The target was aconitate hydratase from Bacillales: MIHCSDRQFVHELIVFELAIRTLKYDFSLLPTFKMHRFYAHMLEQFVESLRIEYAICKKLLAKKGIRLAQFVKVDAYFCDVRLVTAGEELTIRYANQALKIAVEELLFKKLKNESLFPKKHL

The starting binder was an antibody Fv: VH: QVELVQSGAEVKKPGESLKISCKGSGYTFTFRSIGWVRQAPGKGLEWMGIIFPGNSNTRYSPSFQGQVTISADKSISTAYLQWSSLKASDTAMYYCATEEDYYLDLAYWGQGTLVTVSS VL: DIALTQPASVSGSPGQSITISCTGTSSDIQDDDSVSWYQQHPGKAPKLMIYDDSRRPSGVSNRFSGSKSGNTASLTISGLQAEDEADYYCSSIEFRKLTYVFGGGTKLTVL

Folding the sequences together gives this model.
Amino acid sequence: MIHCSDRQFVHELIVFELAIRTLKYDFSLLPTFKMHRFYAHMLEQFVESLRIEYAICKKLLAKKGIRLAQFVKVDAYFCDVRLVTAGEELTIRYANQALKIAVEELLFKKLKNESLFPKKHL
Amino acid sequence: QVELVQSGAEVKKPGESLKISCKGSGYTFTFRSIGWVRQAPGKGLEWMGIIFPGNSNTRYSPSFQGQVTISADKSISTAYLQWSSLKASDTAMYYCATEEDYYLDLAYWGQGTLVTVSS
Amino acid sequence: DIALTQPASVSGSPGQSITISCTGTSSDIQDDDSVSWYQQHPGKAPKLMIYDDSRRPSGVSNRFSGSKSGNTASLTISGLQAEDEADYYCSSIEFRKLTYVFGGGTKLTVL
């Protein structure tokens, strides 16, 4: 059972994990694109902007005995997210569109909050 | 398999510049950090700093801030450690290392580059 | 910044268990800091033995275990073997600051 105060952190971990997985998958497809070096640079920036927060979230939940185990496709509309907590398996069903929206919101938030170019000082 | 291969040993005089390299293979270079570690002869390990090659973000230990430059060229999967003016006290073994799965631990190490600075 | 203190040396006989301590001295080790342990044989690069306080990388013997409690992290080696004779370093990572430090190292002698 996941404590109420931990539910938002669990959701954040799931969204971080899916975001990173999606960006890595898309990165593997980029070599066939004409502007692949530009797209790769952009995806690399997003992965780096997420990695520290993901590591912190993962560590904090691991201290509470909560780990993300698996994403399981149910059908075109739903997936099951499996967690391990206190030696028990817990499953949370997500609408695929809800997860996609959450990932997009995270990535757009990162885009607004971080420069995609090295910082300069004049 | 993750591999880090460092440039060869260097013998230098005080005041000379130096740039040593660390080439990564067997993984996507920009998805892992590269850390640099110094070990003076007969001494312990000292963390010098870290670079994230994907965005070139770099962090230095306070002891090494302003003393060295850490950089990377992601087009050739290579990180660098650079001095503008070597001192005799820079004589040491220098290791590069990289992480596994975002824990930022030094899971994989290069073979080391021995730098000797003497008059 | 945190400084990590280790005993300069520790010894044990084959088959015994030993524990190497790692204690914060300038600042305390925090709960969300990550402690790791490295083994180094003479003339060789260090090898990661424990990460994230208590986890073992693939290929590391379960004779090696790590723990963290309060301001002290510990590496325990059970069933000591001659090849365990090496230098051992703890390290601490504060993820938010990307601050790394190594302890001074502990020489393990197997008698």

The site was mainly helical. VH covered target Ile20, Lys24 and Phe27 and the stretch from His41 to Tyr54, while VL met target Ile52, Ile56 and a basic patch around Lys59 and Lys63. Numbering is sequential along each chain, and binder residues are marked VH or VL. All structures and binding changes were computed, with none measured at the bench. Each variant was built on the current lead, initially the starting Fv, and compared with it.

## Variant 1: VH Thr30

VH threonine 30, which lay against target Glu44 and hydrogen-bonded to it, was changed to arginine. Predicted binding was greatly reduced, and the Fv could not be placed reliably. Despite its complementary charge, arginine may have been too long for this close contact.

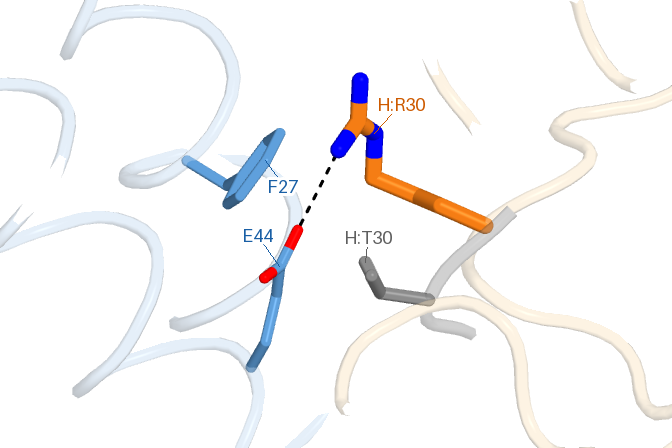
VH threonine 30 to arginine near target Phe27 and Glu44, with the old side chain gray, the new one orange and target residues blue. Dashes in these pictures mark polar contacts in a single prediction; the description keeps to bonds found in a majority of the models.

## Variant 2: VH Phe31 and VL Leu98

VH phenylalanine 31 to tyrosine was paired with VL leucine 98 to serine. The phenylalanine had touched target Lys24, Phe27 and Val47, with a backbone hydrogen bond to Arg51; the leucine had touched target Ile52. This variant was far less likely to bind, by the model. No dependable structure emerged, and the two mutations' effects could not be separated.

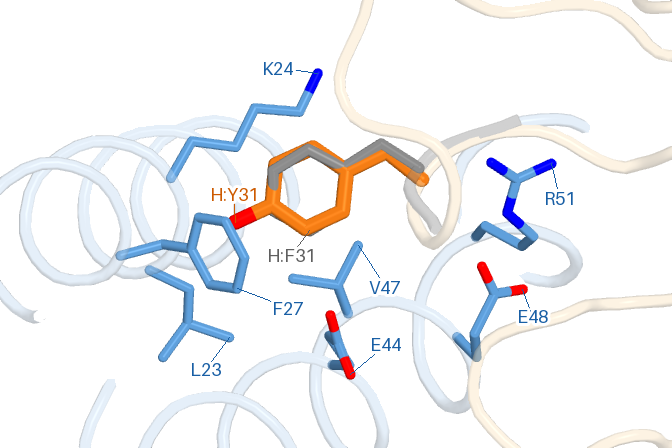
VH phenylalanine 31 to tyrosine, overlaid on the earlier pose, near target Lys24, Phe27, Val47 and Arg51.

## Variant 3: VH Phe52

VH phenylalanine 52 to valine replaced a ring resting on target Glu48, Arg51 and Ile52. The mutation was expected to reduce affinity. The resulting pose was uncertain, but valine probably could not span the same helical surface.

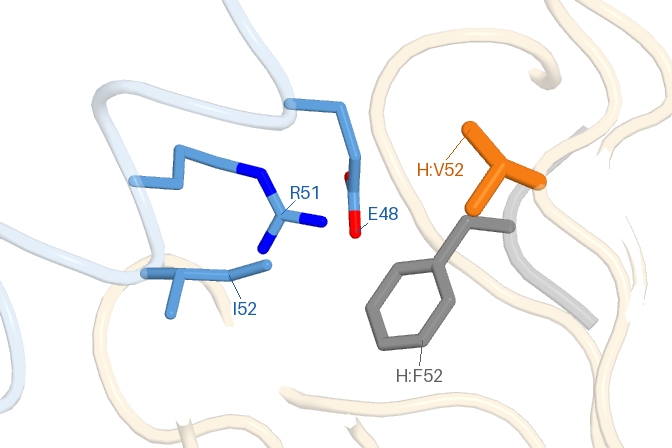
VH phenylalanine 52 to valine, with target Glu48, Arg51 and Ile52.

## Variant 4: VL Asp31

VL aspartate 31, linked to target Lys63 by a backbone hydrogen bond, was changed to tyrosine. Predicted binding was essentially unchanged, and the mutation was not kept. The bond survived, the ring settled against target Leu60 and Lys63, and further contacts appeared elsewhere, all without evident benefit.

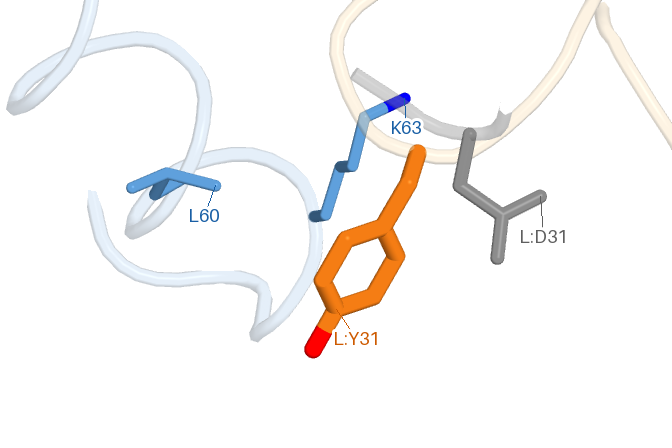
VL aspartate 31 to tyrosine, beside target Leu60 and Lys63.

## Variant 5: VL Ser54

VL serine 54 to aspartate altered a CDR-L2 residue with no persistent target contact. It was predicted to stabilize the complex, and this variant became the current lead. The aspartate found no regular partner either, so direct contacts did not explain the gain. Longer-range attraction to the target's basic patch was one possibility.

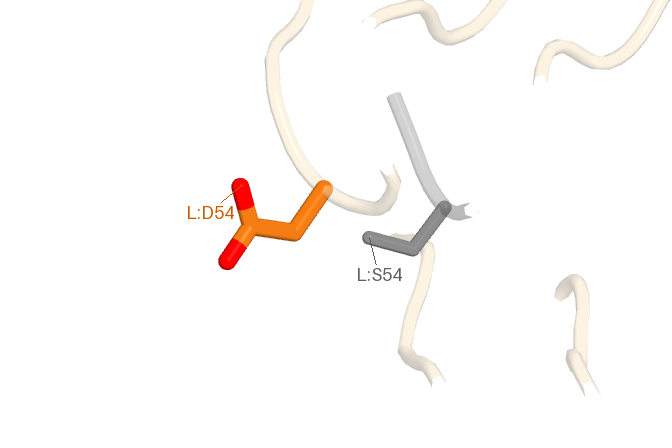
VL serine 54 to aspartate, with no target residue near enough to be drawn.

## Variant 6: VH Phe31

VH phenylalanine 31 to tyrosine was now made alone. In the current lead, this residue nestled among target Lys24, Phe27, Glu44 and Val47. Predicted binding fell sharply, leaving no trustworthy pose. One added hydroxyl was thus enough for a large loss, perhaps because it crowded the site or was buried without a partner.

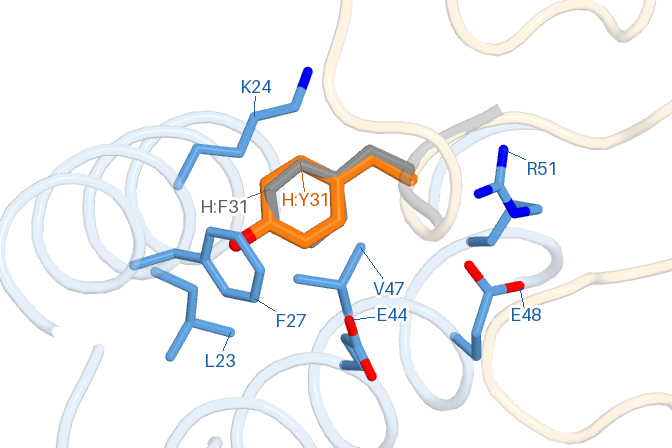
VH phenylalanine 31 to tyrosine, superimposed on the earlier pose, among target Lys24, Phe27, Glu44 and Val47.

## Variant 7: VH Phe31

VH phenylalanine 31 to proline replaced the same ring, at a position that also made a backbone hydrogen bond with target Arg51. The model made binding much less likely and gave no clear arrangement. Proline probably sacrificed the aromatic packing and may also have distorted the loop.

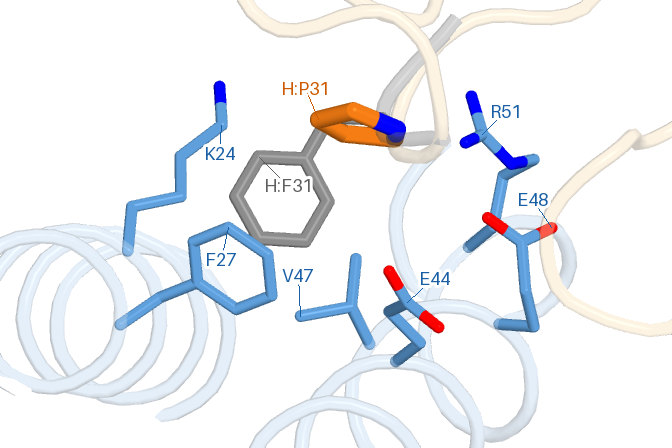
VH phenylalanine 31 to proline, overlaid on the earlier pose, with target Lys24, Phe27, Val47 and Arg51.

## Variant 8: VH Tyr102

VH tyrosine 102 was changed to glutamate. It had lain against target Ile20, Lys24, Arg51 and Tyr54 and hydrogen-bonded to Lys24. Predicted binding was reduced. Glutamate formed a salt bridge with target Lys58 but kept only Tyr54 of the former partners, and backbone hydrogen bonds to target Lys58 and Lys59 were lost elsewhere. The ion pair apparently could not repay these losses.

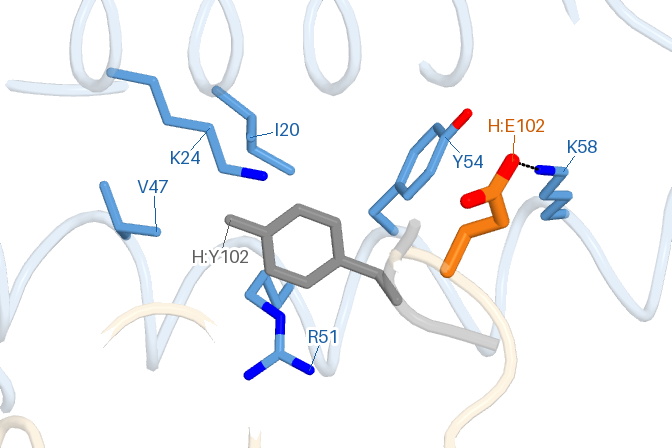
VH tyrosine 102 to glutamate, among target Ile20, Lys24, Arg51, Tyr54 and Lys58.

## Variant 9: VH Asn55

VH asparagine 55, in contact with target Glu48, was changed to phenylalanine. This was predicted to destabilize the complex severely. With no reliable structure the cause was uncertain, though a bulky nonpolar ring may have fitted poorly on this polar, acidic surface.

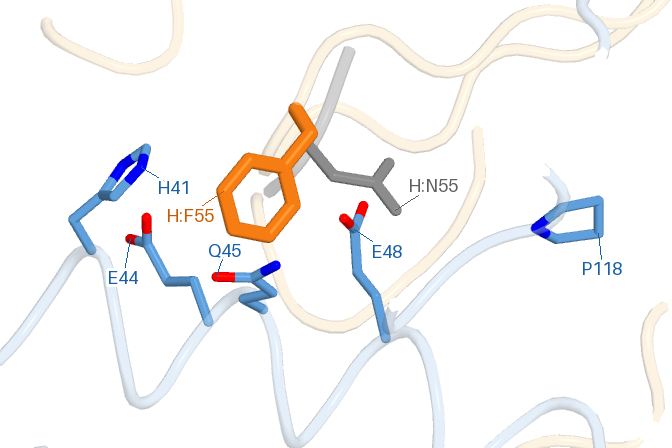
VH asparagine 55 to phenylalanine, near target His41, Glu44, Gln45 and Glu48.

## Variant 10: VL Asp53

VL aspartate 53 to isoleucine replaced a salt-bridge partner of target Lys59. Expected affinity stayed about level, and the current lead was retained. Isoleucine only grazed the lysine, but VL Phe95 gained contact with it and the like-charged VL Lys68 was no longer close to it, which may have offset the lost bridge.

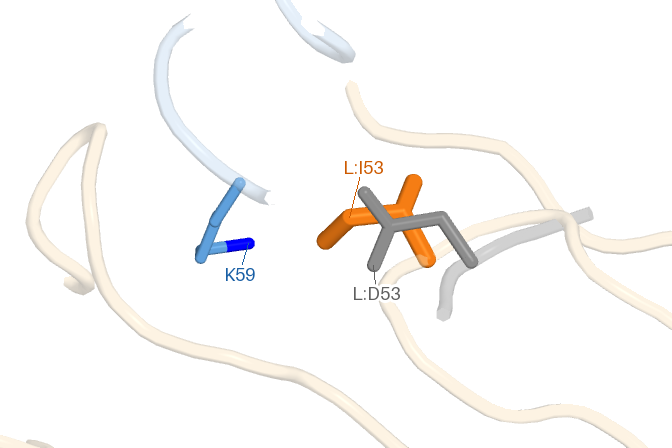
VL aspartate 53 to isoleucine, beside target Lys59.

## Variant 11: VL Arg96

VL arginine 96, which leaned on target Ile56, was changed to tryptophan. A large drop in affinity was predicted, and the binding geometry was unresolved. The rigid indole may not have fitted where a flexible chain had, even beside a hydrophobic partner.

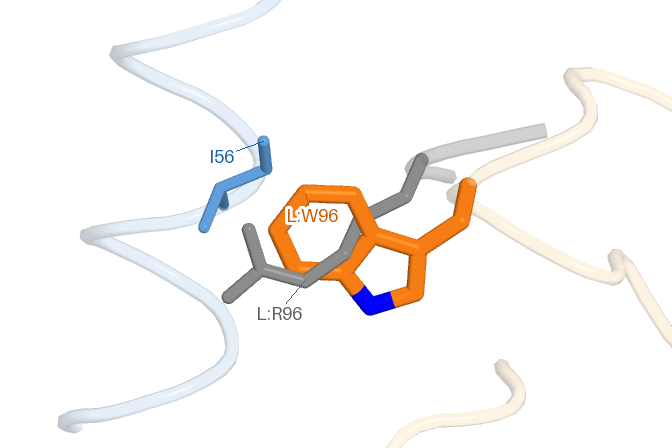
VL arginine 96 to tryptophan, next to target Ile56.

## Variant 12: VH Asn55

VH asparagine 55 to tyrosine revisited the contact with target Glu48. By the model, this variant was far less likely to bind, and it had no well-defined pose. Since tyrosine fared like phenylalanine despite its polar hydroxyl, ring bulk or loss of asparagine's backbone preferences seemed the likely cause.

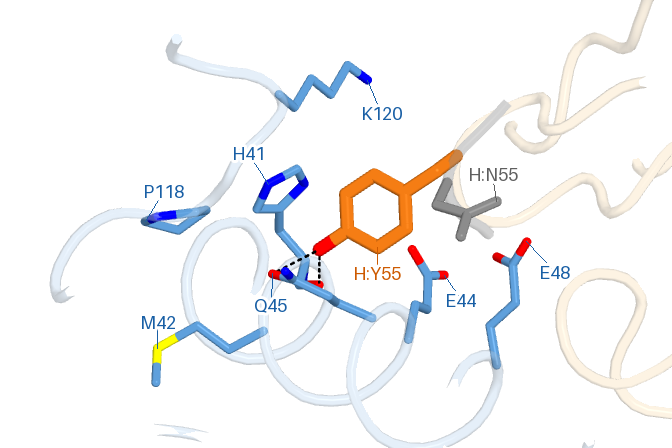
VH asparagine 55 to tyrosine, near target His41, Glu44, Gln45 and Glu48.

## Variant 13: VH Tyr103 and VL Asp33

VH tyrosine 103 to asparagine was combined with VL aspartate 33 to glycine. The tyrosine had rested on target Lys58, and the aspartate had made a backbone hydrogen bond with target Lys59. Predicted binding improved, and both mutations entered the current lead.

VH Asn103 hydrogen-bonded to target Lys58 and made a backbone bond with Lys59, while VL Gly33 made one with target Lys63. Packing elsewhere extended over target Ile52, Ala55 and Lys59, although VH Tyr102 lost its hydrogen bond to target Lys24 and VL Asp53 its bridge to target Lys59. The smaller residues may have let the loops seat more closely, but neither could be credited alone.

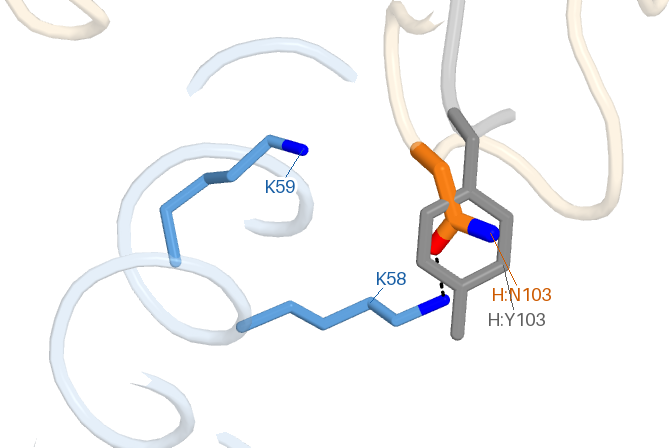
VH tyrosine 103 to asparagine, with target Lys58 and Lys59.

## Variant 14: VH Tyr102

VH tyrosine 102 to phenylalanine removed the hydroxyl from a ring touching target Ile20, Lys24, Arg51 and Tyr54. The mutation was expected to enhance affinity and was carried forward. The ring exchanged target Lys24 for Val47 and kept its other partners. The hydroxyl, no longer bonded to the target, had probably been costly to bury, while the glutamate variant suggested that the ring itself mattered.

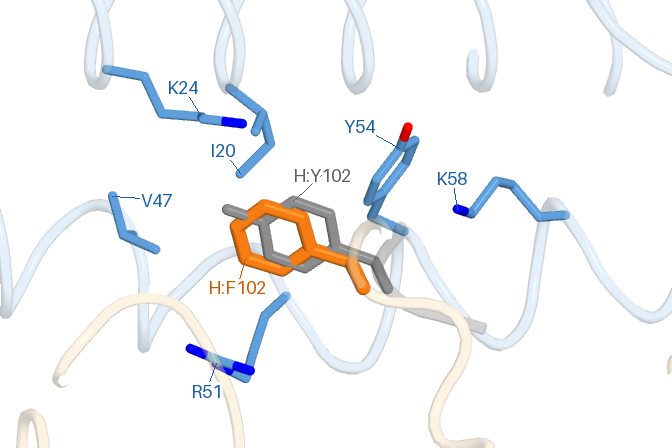
VH tyrosine 102 to phenylalanine, among target Ile20, Lys24, Val47, Arg51 and Tyr54.

## Variant 15: VH Asn103 and VL Ser34

VH asparagine 103 to aspartate accompanied VL serine 34 to aspartate. The asparagine had hydrogen-bonded with target Lys58 and Lys59, and the serine had touched the latter. Together they were predicted to destabilize the complex. VL Asp34 and VH Asp105 gained salt bridges to target Lys59, but VH Asp103 kept neither hydrogen bond, and backbone bonds to target Gln45 and Arg51 were lost. Crowding acids around one lysine may have shifted the Fv, though the responsible mutation was not isolated.

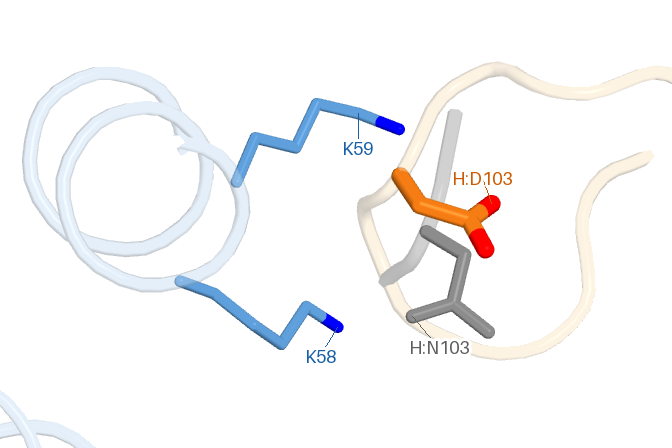
VH asparagine 103 to aspartate, beside target Lys58 and Lys59.

## Variant 16: VL Leu98

VL leucine 98, seated against target Ile52, was changed to asparagine. Modelled binding weakened. Asparagine scarcely reached that isoleucine, VH Phe52 also lost contact with it, and packing at target Ala55 and Leu60 lapsed. The leucine probably supported a wider hydrophobic seam that a polar amide could not maintain.

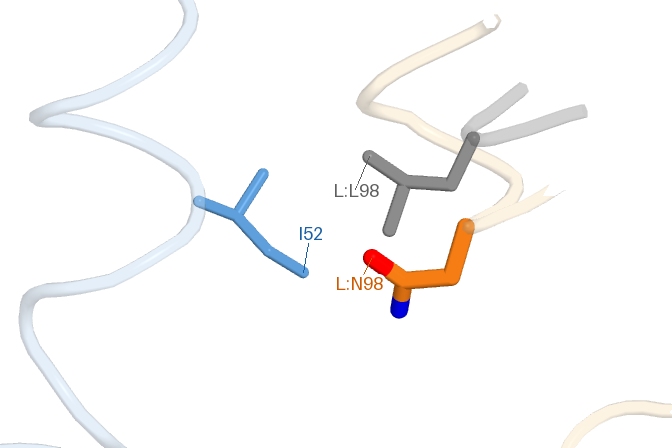
VL leucine 98 to asparagine, next to target Ile52.

## Variant 17: VL Asp52

VL aspartate 52, salt-bridged to target Lys59, was changed to proline. The variant was less likely to bind, by the model. Proline made no lasting target contact, and VH Asn103 lost its bonds to target Lys58 and Lys59. The missing charge, an altered loop shape or both could have been responsible.

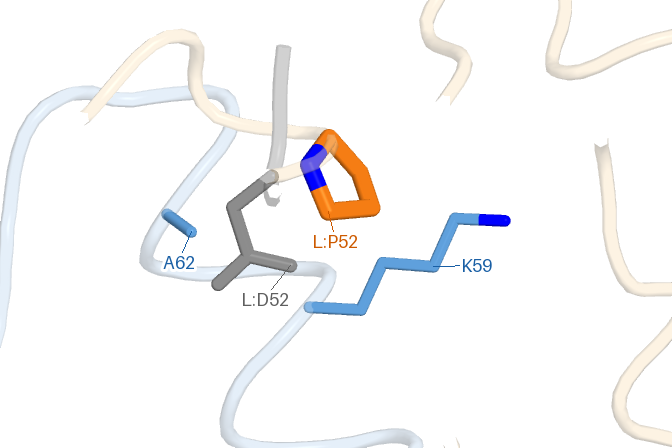
VL aspartate 52 to proline, near target Lys59 and Ala62.

## The final design and the target's preferences

Variant 14 was the best overall, with predicted binding far better than at the start. It carried VL serine 54 to aspartate, VL aspartate 33 to glycine, VH tyrosine 103 to asparagine and VH tyrosine 102 to phenylalanine.

Its sequence was: VH: QVELVQSGAEVKKPGESLKISCKGSGYTFTFRSIGWVRQAPGKGLEWMGIIFPGNSNTRYSPSFQGQVTISADKSISTAYLQWSSLKASDTAMYYCATEEDFNLDLAYWGQGTLVTVSS VL: DIALTQPASVSGSPGQSITISCTGTSSDIQDDGSVSWYQQHPGKAPKLMIYDDDRRPSGVSNRFSGSKSGNTASLTISGLQAEDEADYYCSSIEFRKLTYVFGGGTKLTVL

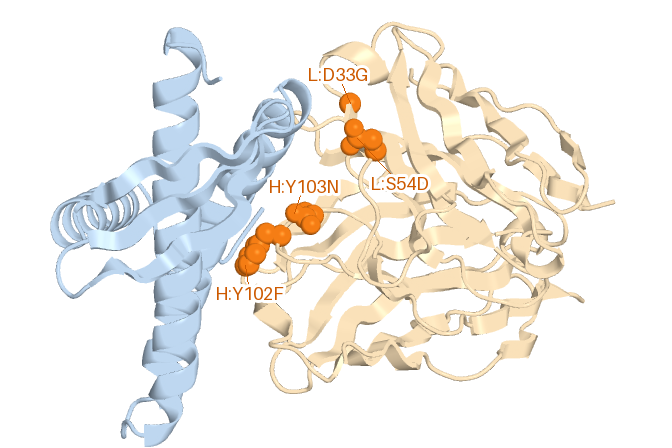
The final complex, with the target pale blue, the binder pale orange and side chains differing from the start as orange spheres.

The predictions favored a nonpolar core: phenylalanine at VH 31 against target Phe27 and Val47, phenylalanine at VH 102 against target Ile20 and Tyr54, and VH Phe52 with VL Leu98 over target Ile52. Near target Glu44 and Glu48, they favored the compact, polar VH Thr30 and VH Asn55. At the target's lysines, they favored VH Asn103 together with VL Gly33, a salt bridge from VL Asp52, and, out of direct contact, an aspartate at VL 54. VL 31 and VL 53 each tolerated the one replacement tried.

The predictions disfavored hydroxylating or removing the rings at VH 31 and VH 102, shrinking VH 52, making VL 98 polar, and placing proline at VH 31 or VL 52. Larger side chains at VH 30, VH 55 and VL 96 were especially costly in the model, and new salt bridges did not pay when existing packing or hydrogen bonds were lost with them.